A tyrosine stands out at this site, set in a strand of the target between a valine and a methionine. It offers a partner an aromatic ring to lean on and a hydroxyl to hydrogen bond with. Our target is a DUF4469 domain-containing protein from Bacteroides, and our binder is a 72-residue miniprotein.

Here is the target: MKWIKTESLLMEGLIVPSITGVCDLQSGLTDGTITPCAQLLVSGKHLDMVGLGSIRLCLVSATECQHVIEIAEVYRHTVTQVIVSIPVLEAGEYFPAVEVLREGKESAVYMLPVSWVVKT

And here is the starting binder: GKIRKVSFFIIIELDGKPYIIKFKLLPDGSFYFRINSDDKTEDYIVKLDPPYTISDLIDKAVELLKRFLKKQ

Every complex we look at is a computed model, so each binding outcome is a prediction rather than a measurement.

That tyrosine is the target's Y110. The binder's first strand pairs with its neighbours, V109 and M111, while binder residues F8, F23 and I54 gather around the tyrosine itself. The binder's helix reaches a charged patch on the target, made of R102, K105 and E106. Each round makes mutations in the running best, which for now is the starting binder.

## Round 1: Positions 10, 23 and 62

With I10->E, F23->L and V62->E, the binder is predicted to bind more weakly. No reliable pose emerges, so we can only infer why. Position 23 gives up the ring that lay against target Y110, and position 62 would bring an acid up to target E106. We keep the starting binder.

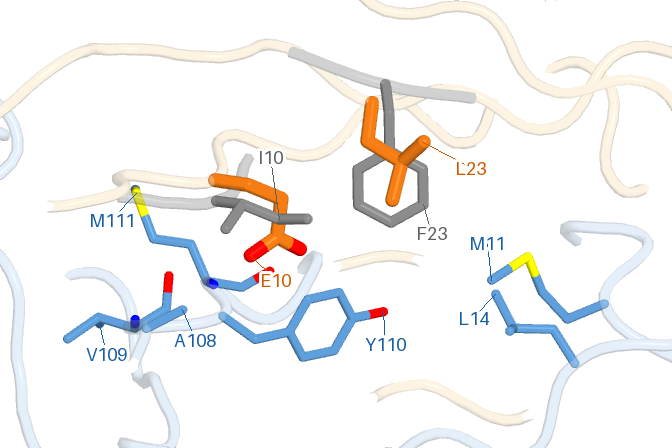
I10->E and F23->L are laid onto the earlier pose, with old side chains gray, new ones orange, and target residues, including M11 and Y110, blue. In every panel, a dashed line is a polar contact in that particular model; the text counts only contacts that most of the models share.

## Round 2: Positions 5, 9 and 55

K5->R, F9->W and S55->G leave predicted binding about the same. In a shifted pose, W9 keeps the strand's backbone bond to target M111 and also reaches target F95. G55 retains a backbone bond to target R102 but lacks serine's side-chain bond. Gains and losses may cancel, and nothing is carried forward.

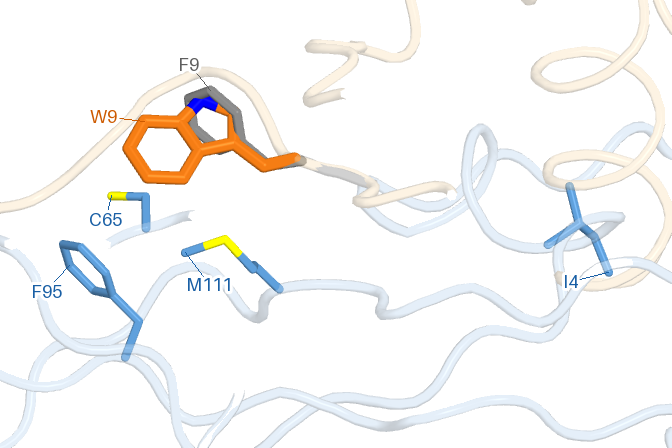
F9->W is shown with target I4, C65, F95 and M111.

## Round 3: Positions 9, 52 and 62

Next come F9->M, Y52->V and V62->I, and the modelled interface improves greatly. In the loop before the helix, Y52 bonded backbone to backbone with target G13; V52 does so with target I15 as well. M9 and I62 keep their predecessors' partners, target M111 and E106. A better seated loop is plausible, although no mutation is tested alone. All three enter the running best.

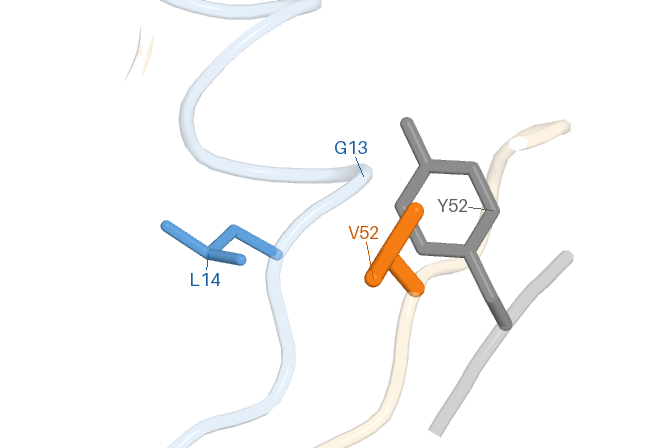
Y52->V appears beside target G13 and L14.

## Round 4: Positions 20, 31 and 51

After I20->Y, F31->K and P51->N, the modelled interface deteriorates. The binder sits differently, and its sheet loses the contacts of I20 with target C65 and of F31 with target L14. Charged lysine is probably a poor substitute for a ring beside leucine.

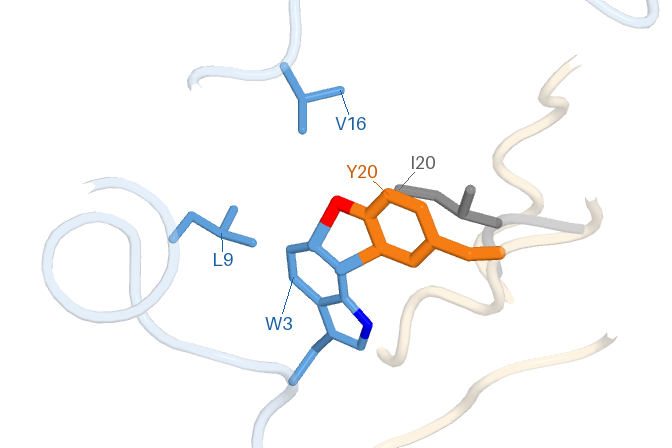
I20->Y is shown near target W3, L9 and V16, with the old binder laid onto the new pose.

## Round 5: Positions 4, 12 and 66

The variant carrying R4->M, I12->E and K66->E is predicted to bind far more weakly. It cannot be placed with confidence. R4 and I12 only grazed the target, but K66, on the helix, formed a salt bridge with target E106. Reversing that charge could turn attraction into repulsion.

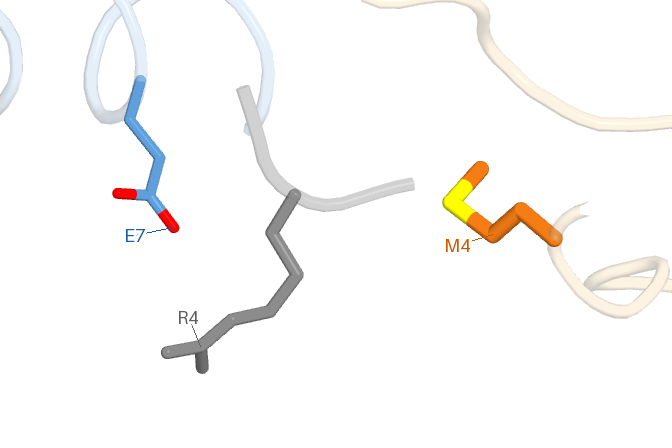
R4->M is overlaid on the earlier pose beside target E7.

## Round 6: Positions 3, 23 and 62

Try I3->L, F23->Y and I62->D, and predicted binding weakens. The pose shifts, Y23 hydrogen bonds to target Y110, and D62 forms salt bridges with target R102 and K105. Meanwhile F8 comes away from target Y110, I20 from target C65, and I54 from target P17. The new polar contacts apparently fail to repay that lost packing.

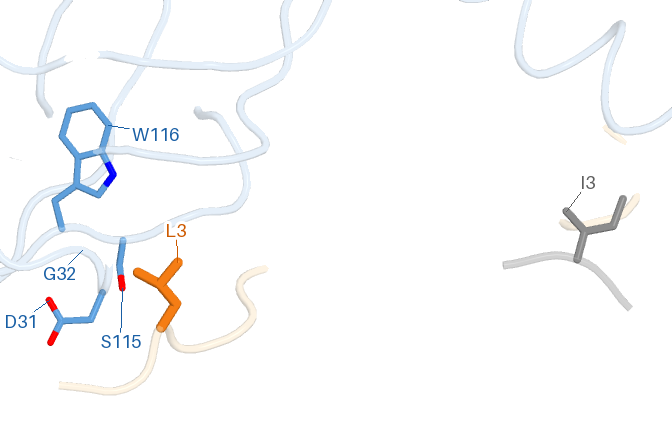
I3->L appears near target D31, G32 and W116, with the old binder laid onto the new pose.

## Round 7: Positions 9, 12 and 54

With M9->I, I12->Y and I54->F, the modelled interface deteriorates sharply. There is no dependable pose to inspect. But look at I54 in the running best, nestled among target V16, P17, V100 and Y110 and bonded to the backbone of target I15. A rigid phenyl ring may not fit there.

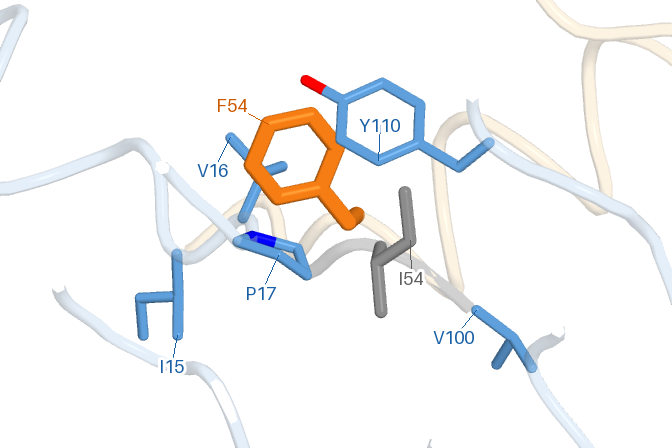
I54->F is placed on the earlier pose among target I15, V16, P17, V100 and Y110.

## Round 8: Positions 9, 25 and 57

M9->F, L25->V and L57->A give a binder predicted to bind much more weakly. F9 meets target M111 just as methionine did. The shorter V25 only skims target L10, A57 loses leucine's light touch on target L14 and V16, and F23 moves from target Y110 to target L14. Trimming both leucines may unsettle this hydrophobic cluster.

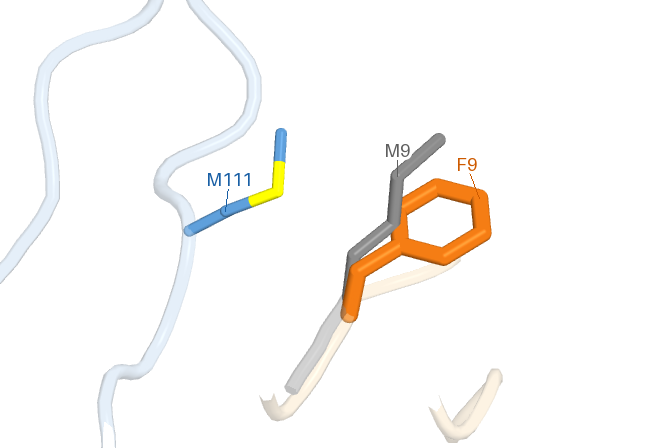
M9->F is shown against target M111.

## Round 9: Positions 4 and 11

Now we pair R4->E with I11->M, and the modelled interface deteriorates. Position 11, on the first strand, keeps its backbone bond and packing with target V109 but stops resting on target M111. I54 also loses target P17. Branched isoleucine may fit this strand better, though the charge reversal at position 4 could contribute.

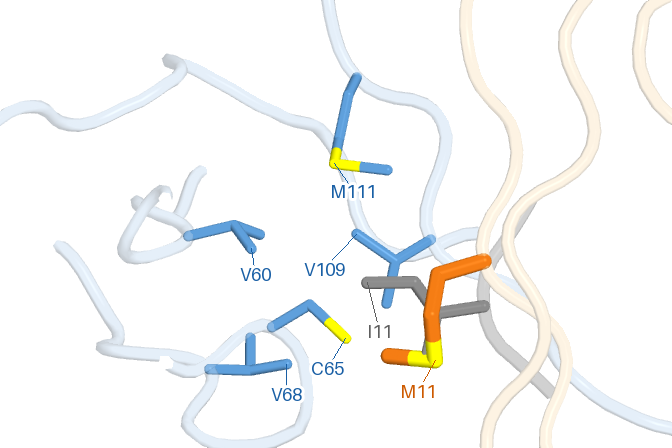
I11->M appears with target V60, C65, V68, V109 and M111.

## Round 10: Positions 8, 51 and 55

For F8->E, P51->I and S55->E, the prediction is weaker binding. E55 gains salt bridges to target R102 and K105. But where F8 spanned target V16, Y110 and P113, E8 reaches only the tyrosine. Putting a charge on that largely nonpolar surface probably costs more than the helix gains.

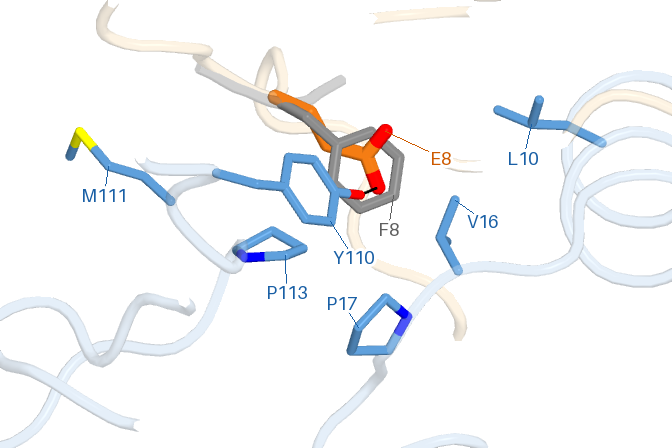
F8->E is shown among target residues including V16, Y110 and P113.

## Round 11: Positions 4 and 23

R4->E returns with F23->M, and the binder is predicted to bind more weakly. Position 4 stays at the fringe of the interface. On the second strand, M23 hardly reaches target Y110, which suggests that a flexible chain cannot replace the contact between rings.

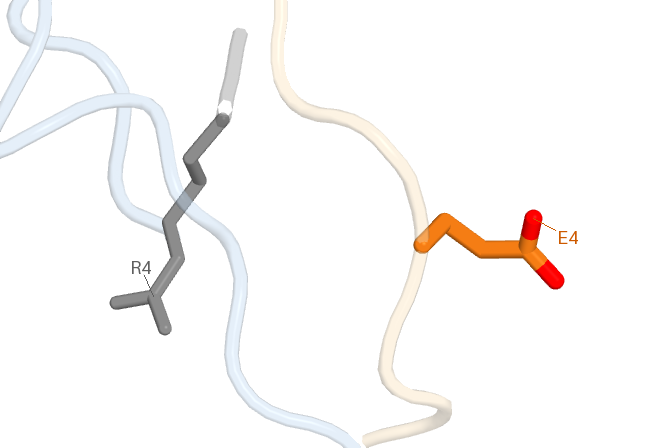
R4->E is shown with the old binder laid onto the new pose and no target residue near enough to draw.

## Round 12: Positions 4, 11 and 66

Under R4->K, I11->F and K66->V, the modelled interface deteriorates severely. No trustworthy pose is found. Phenylalanine may crowd the place where I11 met target V109 and M111, and valine cannot supply K66's salt bridge to target E106. We cannot separate those effects.

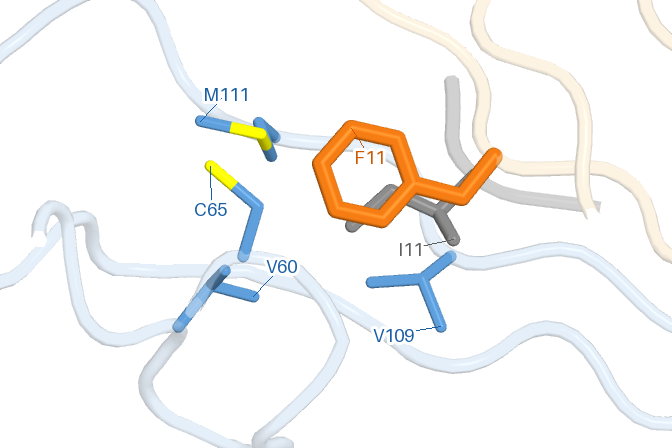
I11->F appears with target V60, C65, V109 and M111.

## Round 13: Positions 8, 11 and 23

Combine F8->H, I11->A and F23->T, and the binder is predicted to bind far more weakly. H8 hydrogen bonds to target Y110, but T23 scarcely meets that ring, and A11 keeps only its backbone bond to target V109. The pose shifts, breaking the helix's bonds to target I15 and R102. Strand pairing seems to need hydrophobic bulk around it.

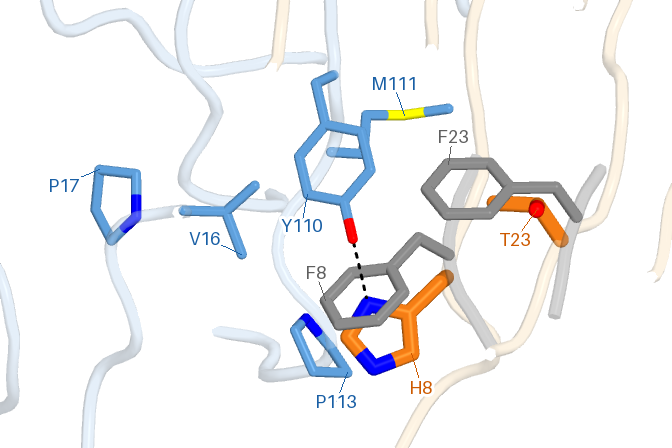
F8->H and F23->T are shown with target V16, P17, Y110, M111 and P113.

## Round 14: Positions 27, 51 and 59

P27->A, P51->V and D59->I weaken predicted binding. The binder adopts another pose, in which none of the new residues holds a lasting contact. D59's salt bridges to target R102 and K105 are the obvious loss, although removing the prolines may also loosen the binder's loops.

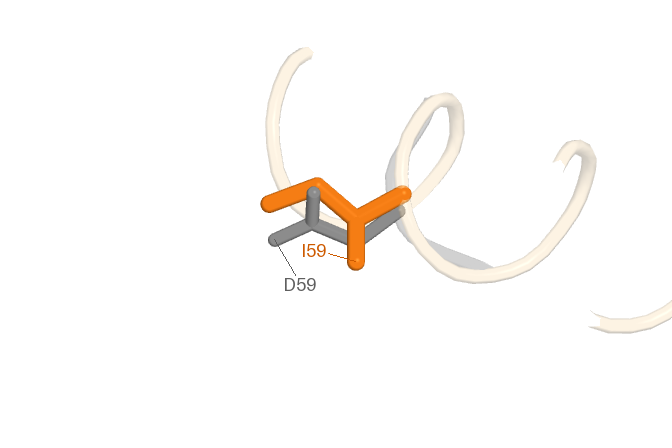
D59->I is shown with the old binder laid onto the new pose and no target residue within drawing distance.

## Round 15: Positions 3 and 55

With I3->F and S55->E, the binder is predicted to bind more tightly. Position 3 has no stable target contact before or after. Where serine hydrogen bonded to target R102, E55 lies against target L52 and R102 and forms salt bridges with target R102 and K105. Binder L25 also gains target M11 and L14, though V52 and I54 each give up some contact.

Matching charges is the likely explanation, and in round 10 the accompanying mutations may have masked it. Both mutations join the running best.

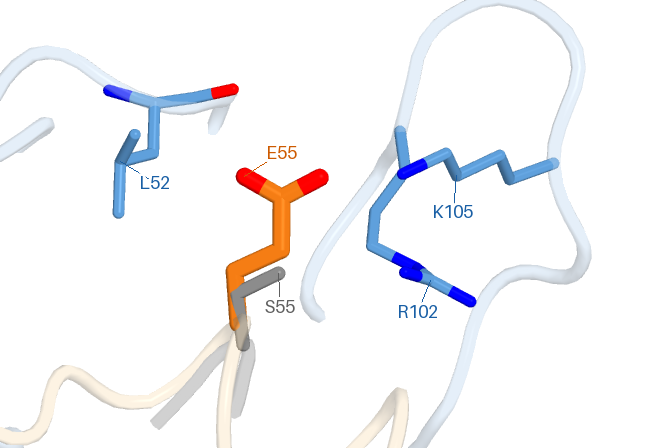
S55->E appears beside target L52, R102 and K105.

## Round 16: Positions 25 and 28

L25->R and D28->K make the modelled interface deteriorate. L25 covered target L10, M11 and L14, and arginine exchanges all that for a hydrogen bond to the backbone of target E12. Position 28 stays out of contact, so lost hydrophobic packing is the likelier cause.

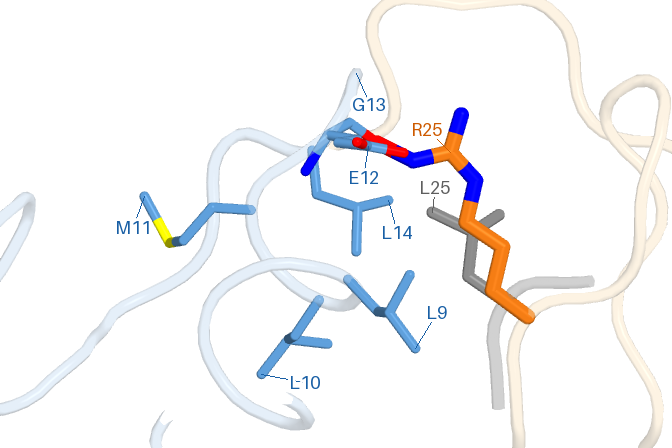
L25->R is shown along target residues L9 through L14.

## Round 17: Positions 4, 27 and 58

Given R4->Q, P27->E and I58->T, the binder is expected to bind more weakly. On the helix, I58 rested on target V100, R102 and A108. In a shifted pose, T58 keeps the arginine and hydrogen bonds to target Y110, but loses the nonpolar partners. Again, a polar bond seems a poor trade for packing.

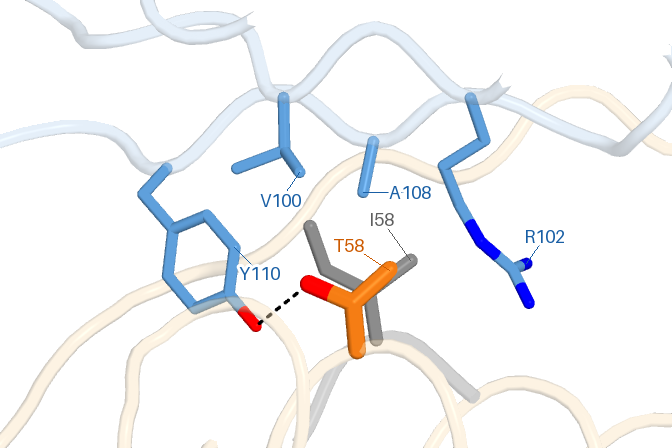
I58->T appears among target V100, R102, A108 and Y110.

## Round 18: Positions 9, 10 and 12

We make M9->K, I10->Q and I12->Y, and predicted binding falls steeply. The binder's placement is uncertain. All three lie in the strand that runs along target A108 to M111, and making it more polar may disturb the pairing or the binder's own fold.

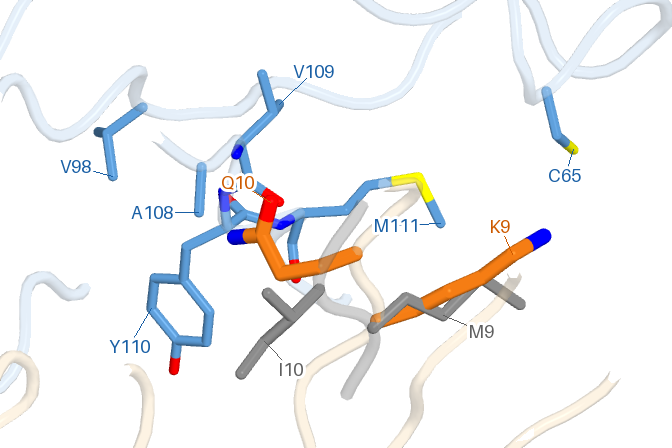
M9->K and I10->Q are laid onto the earlier pose near target C65, V98 and A108 through M111.

## Round 19: Positions 15, 18 and 48

With D15->N, P18->Q and L48->I, the modelled interface improves. On the second strand, Q18 keeps proline's contact with target Q66 and adds a hydrogen bond to it through its own backbone. Proline has no backbone NH to donate, which may explain the gain. N15 and I48 make no persistent target contact, but could act indirectly. All three are kept.

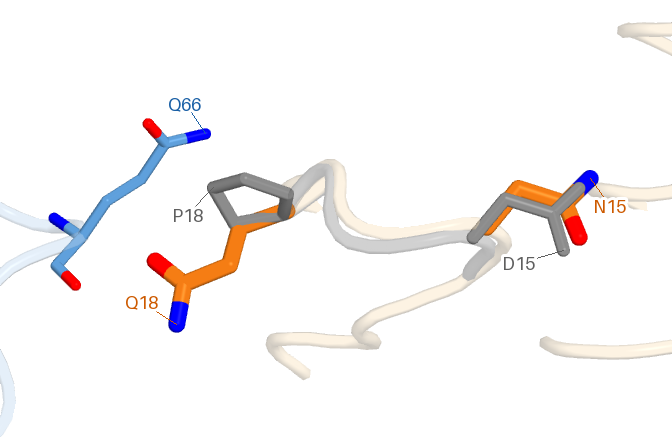
P18->Q and D15->N are shown with target Q66.

## What this target wants

The best design overall combines the mutations of rounds 3, 15 and 19. Its interface is modelled with confidence, and it is predicted to bind far more tightly than the start.

Here is its sequence: GKFRKVSFMIIIELNGKQYIIKFKLLPDGSFYFRINSDDKTEDYIVKIDPPVTIEDLIDKAIELLKRFLKKQ

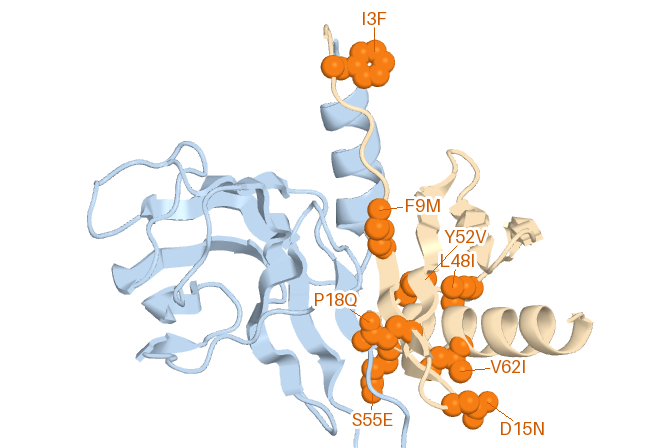
The whole final complex shows the target in pale blue and the binder in pale orange, with side chains that differ from the start as orange spheres.

So what do the predictions favor? Mutations came in groups, so preferences at single positions remain inferences. First, they favor backbone pairing: binder M9 and I11 with target M111 and V109, and binder V52 and I54 with target I15. Glutamine at binder position 18 adds a bond to target Q66.

Second, they favor well-fitted hydrophobic side chains. That means phenylalanine at binder positions 8 and 23 around target Y110, isoleucine at 11, 20, 54, 58 and 62, and binder L25 and F31 against target L14.

Third, they favor complementary charges on the helix: acids at 55 and 59 near target R102, and lysine at 66 facing target E106. In the final model D59 and K66 form the salt bridges, while E55 rests against target M49 and R102.

The predictions argue against large rings at binder positions 11 and 54, against removing or reversing those helix charges, and against trading hydrophobic packing for smaller or polar side chains, even when a new hydrogen bond comes with the trade.